# Side-chain substitutions in a minibinder for a pyridoxamine 5'-phosphate oxidase family protein

The target is a pyridoxamine 5'-phosphate oxidase family protein from Ilumatobacter.

Target sequence: MTAAQVDDFLGEPRDAVLSVVLPSGRTMGTPVWFRWVDGVARFQSPSTSVKTAALRATGRASLCVHDQPLPLARYVTLEGPVREVDFDFDADIGAAAQHYLGDDATPFLANISQALAAGRRWVGFELSPATTSARIQSLGSPLEHDGAMP

Starting binder sequence: MVTEKQYDKYMDEFEEAYRKWRRRMRRLGRRTGLEREIERYVYDVYMYFWMMLSNAADEEELEQTLEEFLEEIS

The predicted pose of the binder on its target:
């Protein structure tokens, strides 16, 4: 994939799994909503979640962004340092919810606003890719039903 | 604060309920001929609630999220 193709791919509301290392040394995968902004992946997490504790402890993560519309299989894996950043509720959480949910974002955001009013807090993170692994594969070969994916 | 042990407890119950539900839904998909639509729904529900469990801020939210999932699949 070209850099422009990677940017276009990451700019769409795609499934993404964040991989972190827990204090025990185990790896944990978790779905996240993210936005691709100025060459970094931005996402948010409640300040007291297990995911936030892992990110704060290690300062690194891997994010696998994928799209599985057969016959075209695509993925981009980003790995690198993660830093805690300031975020704006509307510009970050609101935009992510609108990006992924469209019109269904309203009830989701109402629940988060209520949680904020009750004292819940979020923190923002930026993953800055140190390595990028990207693949686009057409499954139009004679083996496309089972041959393109291991 | 959510500990690794608390997260594991609720994730284990979530995954067990999910596996039973997925089998039930796959049978429904075969019986109705709506395999693709049902697999999409099952996948979307699973990914959403998995994300919400990982976002829980305390054990009460873990419990509430699991309860909402069990209601959705009941």
């Amino acid at each position: 994939m070209t850099a422009a193709q990677v940017d276009d791919f990451l700019g769409e509301p795609r499934d993404a799994v964040l991989s972190v290392v827990l204090p025990s040394g185990r790896t944990m995968g978790t779905p996240v909503w993210f936005r691709w902004v100025d060459g970094v992946a931005r996402f948010q997490s409640p300040s007291t979640s297990v995911k936030t504790a892992a990110l704060r402890a290690t300062g690194r993560a891997s994010l696998c962004v994928h799209d599985q519309p057969l016959p075209l299989a695509r993925y981009v894996t980003l790995e690198g340092p993660v830093r805690e950043v300031d975020f704006d509720f509307d510009a970050d959480i609101g935009a992510a919810a609108q990006h992924y949910l469209g019109d269904d974002a309203t009830p989701f955001l109402a629940n988060i606003s209520q949680a904020l009013a009750a004292g819940r807090r979020w923190v923002g993170f930026e993953l800055s890719p140190a390595t990028t692994s990207a693949r686009i594969q057409s499954l139009g070969s004679p083996l496309e039903h089972d041959g393109a994916m291991p | 604060m959510v500990t690794e042990k608390q997260y594991d407890k609720y994730m284990d119950e979530f995954e067990e309920a999910y596996r039973k539900w997925r089998r039930r839904m796959r049978r429904l998909g075969r019986r109705t001929g709506l395999e693709r639509e049902i697999e999409r729904y099952v996948y979307d529900v699973y990914m959403y609630f998995w994300m919400m469990l990982s976002n829980a801020a305390d054990e009460e939210e873990l419990e509430q999220t699991l309860e909402e999932f069990l209601e959705e699949i009941s």

All structures here are computed models, and the effects on binding are estimated from them without experimental testing.

## Step 1

The working design, meaning the best so far and initially the starting binder, receives Asp8Gln, Asn55Gln and Ala56Leu. Asp8, in helix 1, forms a salt bridge with target Arg26. Asn55, in helix 2, rests on target Pro46 and hydrogen-bonds to Lys51, while the loop residue Ala56 grazes target Thr48 and Ser49.

The variant is a much poorer predicted binder and is discarded. It cannot be placed reliably on the target, so lost charge pairing and added bulk both remain possible causes.

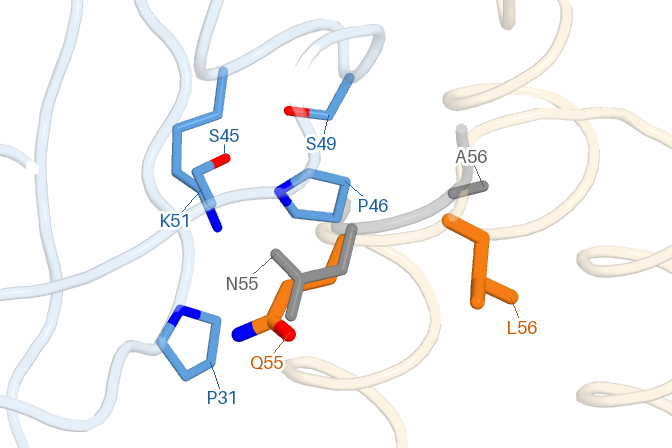
Asn55Gln and Ala56Leu near target Pro46, Ser49 and Lys51, with old side chains gray, new ones orange and target residues blue. Throughout, dashed lines are the polar contacts of just the one model drawn; the discussion ignores those that don't recur across predictions.

## Step 2

Asp8Glu lengthens the binder's acidic partner for target Arg26 by one methylene group.

Predicted binding is essentially unchanged, and Asp8 stays. Glu8 keeps the salt bridge, although binder Glu4 loses its own to the same arginine. Binder Trp50 gains contact with target Val17 as binder Met51 leaves target Val32. These exchanges may roughly cancel.

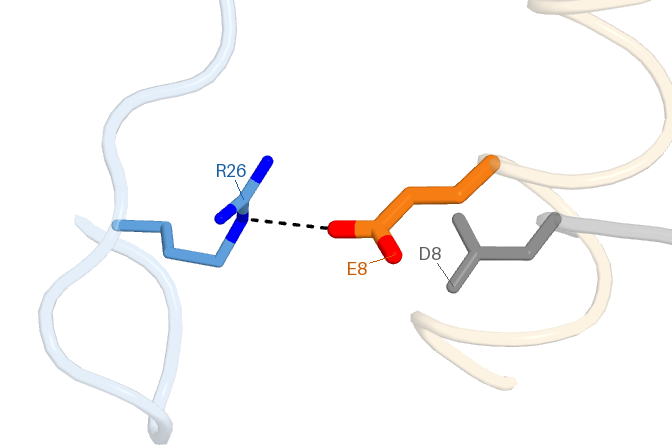
Asp8Glu beside target Arg26.

## Step 3

Val2Thr, Glu13Leu and Glu39Ala are made together. Val2, in the binder's N-terminal loop, shares a backbone hydrogen bond with target Thr48. Glu13 in helix 1 and Glu39 in helix 2 have no persistent target contacts.

This combination is a better predicted binder and becomes the working design. Thr2 retains the backbone bond and also packs against target Val50, while Leu13 and Ala39 remain off the interface. The added packing may help, but so may replacing two glutamates with uncharged, helix-favoring residues, and the effects cannot be separated.

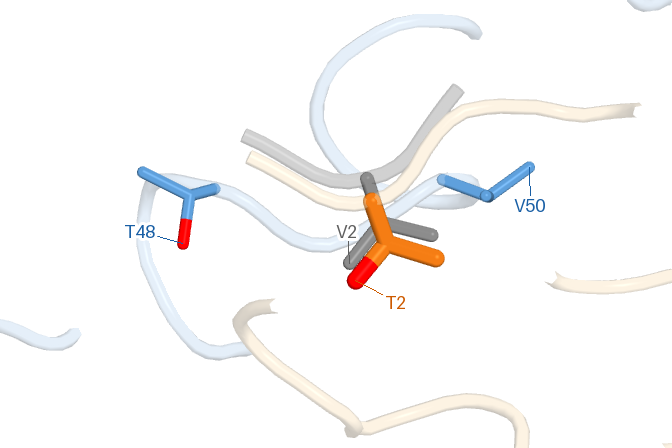
Val2Thr beside target Thr48 and Val50.

## Step 4

Lys5Glu in helix 1 and Val45Ile in helix 2 alter residues with no lasting target contact. The accompanying Ser54Asp replaces a helix 2 serine lying against target Thr30.

The result is a far poorer predicted binder and is dropped. No dependable bound arrangement emerges. A carboxylate pressed against the target's strand would be costly to strip of water, which makes Asp54 a plausible, though unisolated, cause.

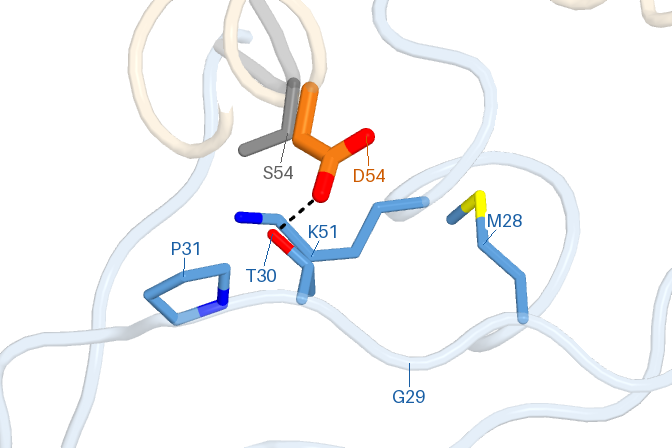
Ser54Asp near target Met28, Thr30, Pro31 and Lys51.

## Step 5

Thr2Leu, Met52Arg and Ser54Trp are combined. Binder Thr2 touches target Thr48 and Val50, while Met52 and Ser54 in helix 2 lie against target Phe108 and Thr30, respectively.

A much poorer predicted binder results, and the working design stands. The complex is too uncertain to assign contacts. Tryptophan may not fit the serine's space, but the charge at 52 or the longer side chain at 2 could also interfere.

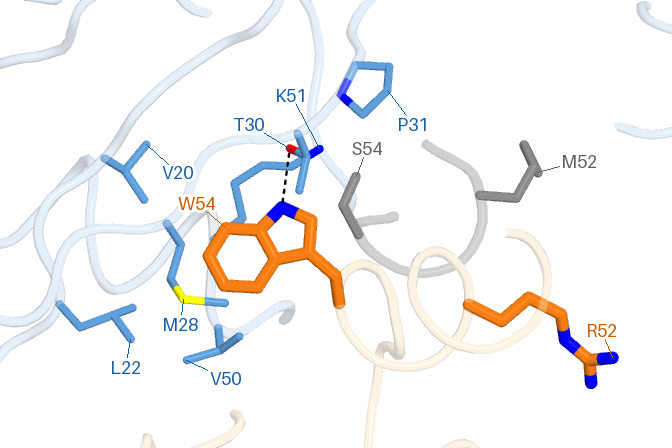
Ser54Trp and Met52Arg near target Met28, Thr30, Pro31 and Lys51.

## Step 6

This step introduces Tyr43Asp, Ala56Gly and Glu61Pro. Tyr43, in helix 2, packs against and hydrogen-bonds to target Asp15. Ala56 brushes target Thr48 and Ser49, and Glu61, in helix 3, lies along target Arg120 in a salt bridge.

The variant, a far poorer predicted binder, is set aside. It finds no well-defined position on the target. Asp43 would bring like charges together, and Pro61 removes an ion pair and may distort its helix; either could contribute.

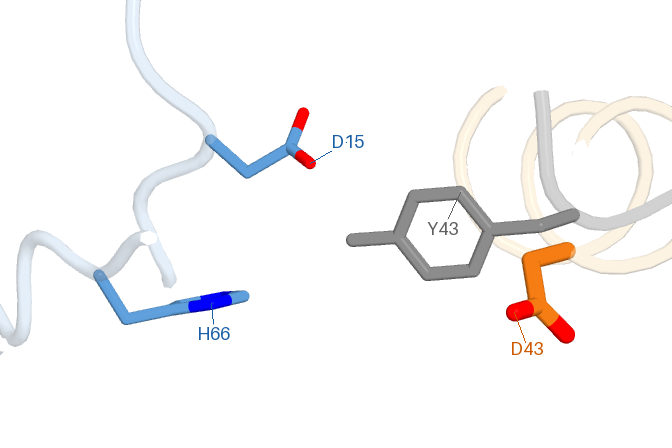
Tyr43Asp, superimposed on the earlier design's pose, near target Asp15 and His66.

## Step 7

Met1His, Tyr7Phe and Ala56Gln are tested together. The terminal Met1 rests on target Thr48, Tyr7 in helix 1 covers target Met28 and Val50, and Ala56 lies at the edge of the interface.

Together they give a much poorer predicted binder and are not kept. The model leaves the binding geometry unresolved. Tyr7Phe removes only a hydroxyl, but with two other substitutions present its own effect is unknown.

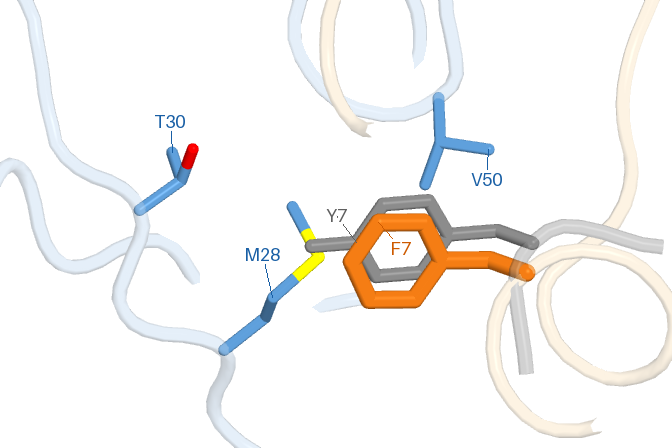
Tyr7Phe near target Met28, Thr30 and Val50.

## Step 8

The substitutions are Glu4Arg, Met51Ile and Glu61Asp. Glu4, in helix 1, touches target Leu22, hydrogen-bonds to Ser24 and pairs with Arg26. Met51, in helix 2, spans target Pro31, Val32 and Trp33, and binder Glu61 pairs with target Arg120.

This design is a far poorer predicted binder and is rejected. No trustworthy complex is obtained. Arg4 could repel target Arg26, while branched isoleucine and shorter aspartate may lack the reach of the residues they replace.

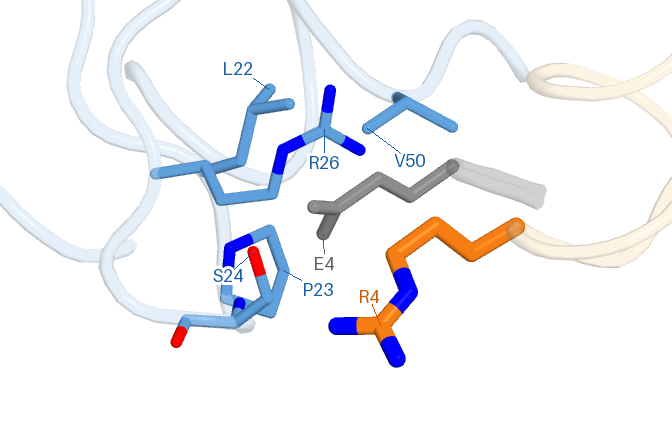
Glu4Arg near target Leu22, Ser24 and Arg26.

## Step 9

Asp8Lys reverses the charge that pairs with target Arg26. Alongside it in helix 2, Tyr43Trp replaces a hydrogen-bond partner of target Asp15, and Met47Gln replaces a residue packed against target Pro31.

The variant is a poorer predicted binder, so none is retained. Lys8 sits close to the like-charged target Arg26, and Trp43 only skims target Asp15. Gln47 hydrogen-bonds to that aspartate, and binder Trp50 to the backbone of target Gly29, but these gains apparently fail to offset the repulsion and lost packing.

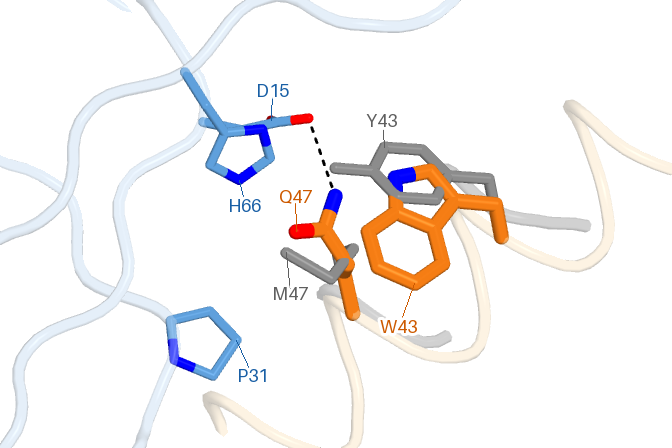
Tyr43Trp and Met47Gln near target Asp15, Pro31 and His66.

## Step 10

Glu4Pro, Tyr43Phe and Met52Leu come next. Binder Glu4 engages target Leu22, Ser24 and Arg26, binder Tyr43 bonds to target Asp15, and binder Met52 touches target Phe108.

The outcome is a much poorer predicted binder, which is not carried forward. Pro4 packs against target Val50 instead, and Phe43, lacking a hydroxyl, scarcely meets target Asp15 and His66. Leu52 has no stable contact, and binder Met51 loses target Val32. Losing polar anchors on both helices probably matters.

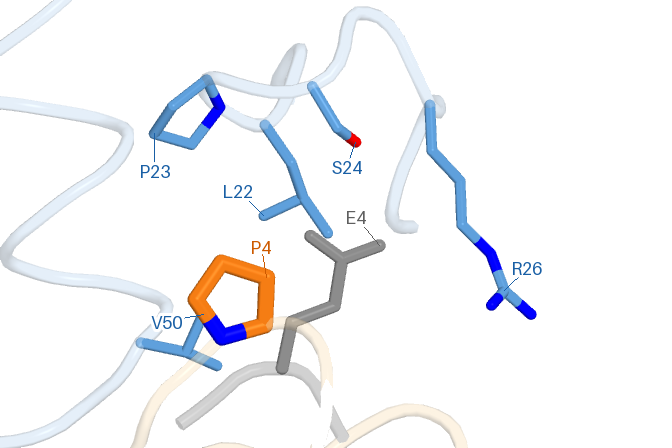
Glu4Pro near target Leu22, Ser24, Arg26 and Val50.

## Step 11

Tyr7Arg alone replaces the helix 1 ring that lies across target Met28 and Val50.

It yields a far poorer predicted binder, and Tyr7 remains. The variant has no convincing docked position. A flexible, charged side chain is probably a bad substitute for a broad ring on this nonpolar patch.

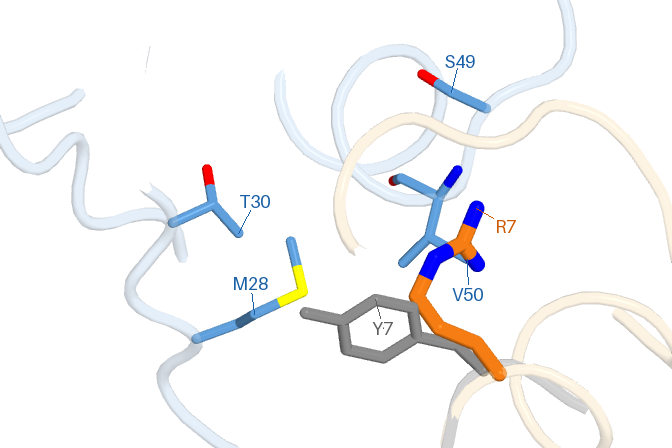
Tyr7Arg, superimposed on the earlier design's pose, near target Met28, Thr30 and Val50.

## Step 12

Glu4Phe and Asp8Gln neutralize the binder's acidic partners of target Arg26, while Met52Leu changes the residue touching target Phe108.

This is a poorer predicted binder and is also set aside. Phe4 packs against target Leu22 and Arg26, but Gln8 and Leu52 make no sustained contacts. The ring's packing seems insufficient to replace what the three original side chains provide.

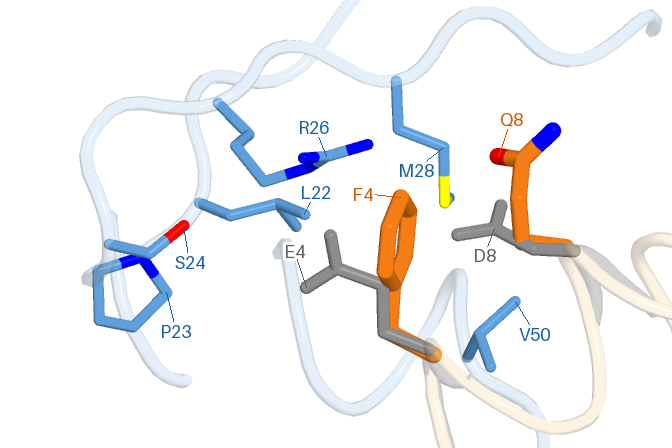
Glu4Phe and Asp8Gln near target Leu22, Ser24 and Arg26.

## Step 13

Thr2His changes the loop residue that bonds through its backbone to target Thr48 and packs against target Val50.

The variant is a much poorer predicted binder, so Thr2 is kept. His2 has no lasting hold on the target, and binder Tyr7 also loses target Val50. A compact, β-branched residue, like threonine or the original valine, may hold this segment in the shape needed for backbone pairing.

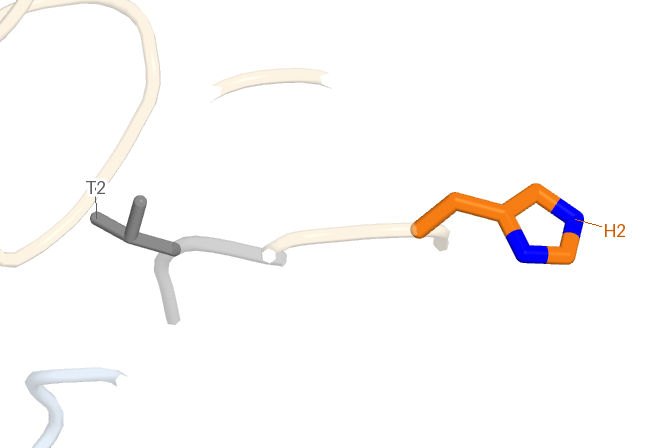
Thr2His, with the previous binder superimposed on the new pose.

## Step 14

Ser54Gly removes the small helix 2 side chain that rests against target Thr30.

The result is a far better predicted binder and becomes the working design. The backbone of Gly54 hydrogen-bonds to target Lys51. Further back along the helix, binder Met47 gains packing on target Asp15, and binder Trp50 reaches target Val17 and hydrogen-bonds to the backbone of Gly29. Glycine usually destabilizes helices, but here it seems to let the helix seat more closely, consistent with the losses in variants carrying Asp54 or Trp54.

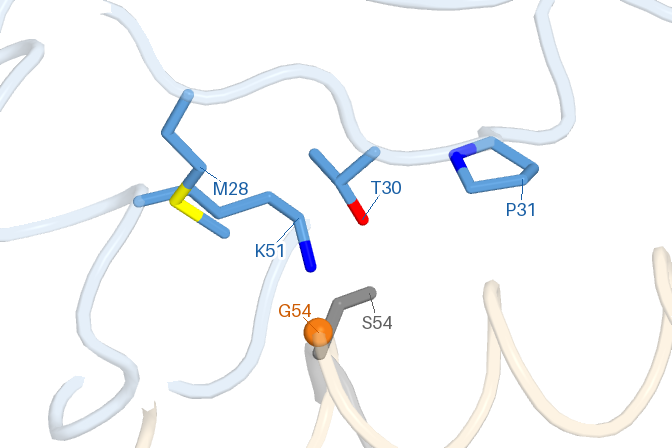
Ser54Gly near target Met28, Thr30, Pro31 and Lys51.

## Step 15

Gly54Tyr places an aromatic ring where the binder's backbone bonds to target Lys51.

A far poorer predicted binder results, and Gly54 stays. The model no longer settles on a credible complex. Since this substitution is made alone, it supports the inference that position 54 has little room for a side chain.

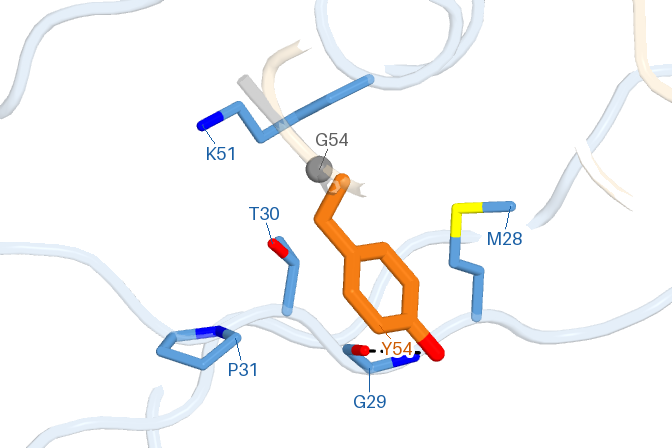
Gly54Tyr near target Gly29, Thr30, Pro31 and Lys51.

## Step 16

Asp8Tyr replaces the helix 1 aspartate paired with target Arg26 by an uncharged aromatic residue.

The variant is a comparable predicted binder, and the working design keeps Asp8. Tyr8 packs against target Leu22 and Arg26 and hydrogen-bonds to the backbone of Thr27, while binder Glu4 loses its salt bridge. The new contacts appear to compensate for the ion pairs, so an acid is not essential at position 8.

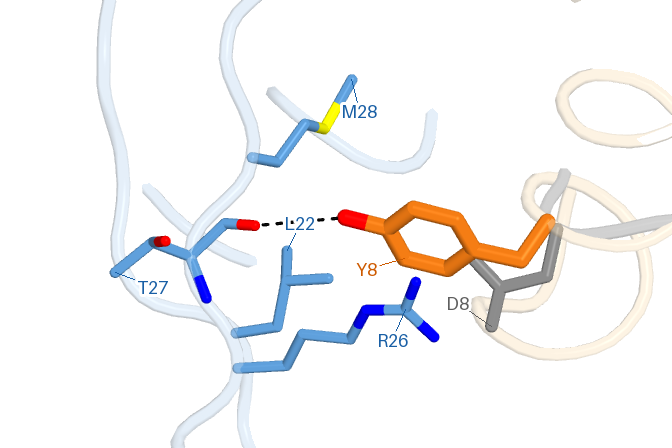
Asp8Tyr near target Leu22, Arg26 and Thr27.

## Step 17

Ala56Asn enlarges the binder loop residue that lightly touches target Thr48 and Ser49.

It gives a poorer predicted binder and is not adopted. Asn56 makes the same marginal contacts, so these do not explain the loss. An effect on the loop's conformation is possible.

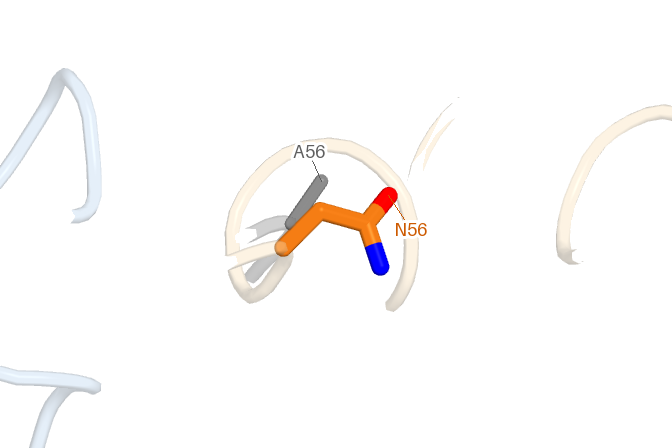
Ala56Asn in the binder.

## Step 18

Arg36Gln, Ala56Val and Ala57Glu are combined. Arg36, in helix 2, has no regular target contact, and Ala56 grazes target Thr48 and Ser49. Its loop neighbor Ala57 rests on target Arg120 and hydrogen-bonds through its backbone to target Thr48.

The variant is a poorer predicted binder and is discarded. Glu57 packs against target Pro46 and Arg120, forms a salt bridge with the latter and hydrogen-bonds to Thr48. Val56 only brushes target Ser49 and Arg120, and Gln36 stays clear. However, binder Thr2 loses its backbone bond to target Thr48, and binder Met51 loses target Val32, suggesting that local gains come at the expense of the wider fit.

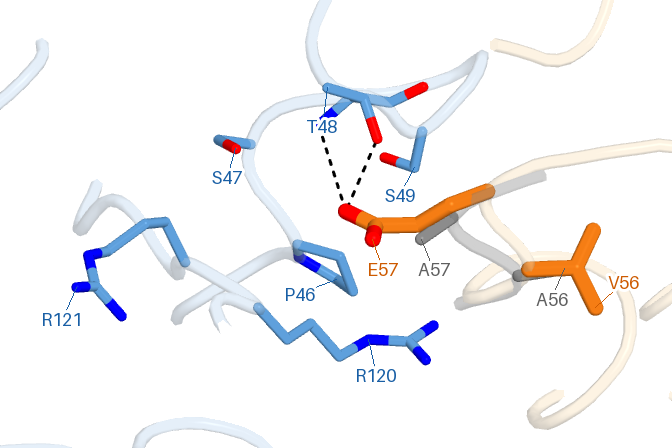
Ala57Glu and Ala56Val near target Pro46, Thr48, Ser49 and Arg120.

## What the predictions favor at this site

The best design is that of step 14, carrying Val2Thr, Glu13Leu, Glu39Ala and Ser54Gly. It is a far better predicted binder than the starting sequence, and its interface is modeled with confidence.

Final binder sequence: MTTEKQYDKYMDLFEEAYRKWRRRMRRLGRRTGLEREIARYVYDVYMYFWMMLGNAADEEELEQTLEEFLEEIS

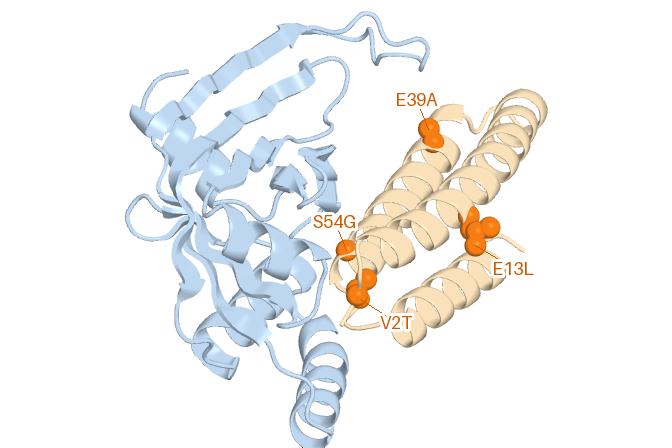
The final complex, with the target pale blue, the binder pale orange and side chains that differ from the start as orange spheres.

The predictions favor a binder whose helix 2 lies close against the target's strand from Gly29 to Pro31. Glycine at binder position 54 gives the clearest gain. Trp50 and the flexible Met47 and Met51 supply nonpolar packing around target Pro31, although their identities are never tested singly. At the binder's N-terminus, the models favor a compact threonine or valine at 2, pairing with the backbone of target Thr48, and tyrosine at 7 over target Met28 and Val50.

Polar partners surround this core. Binder Glu4 and Asp8 meet target Arg26, with glutamate or tyrosine also tolerated at 8. Binder Tyr43 bonds to target Asp15, Asn55 to target Lys51, and Ala57 through its backbone to target Thr48, while Glu61 pairs with target Arg120. Support for keeping these residues comes from variants with several substitutions and is therefore less direct.

The predictions most clearly disfavor bulk at binder position 54, arginine at 7 and histidine at 2, and they prefer alanine to asparagine at 56. More tentatively, they argue against positive charge facing target Arg26 and negative charge facing target Asp15.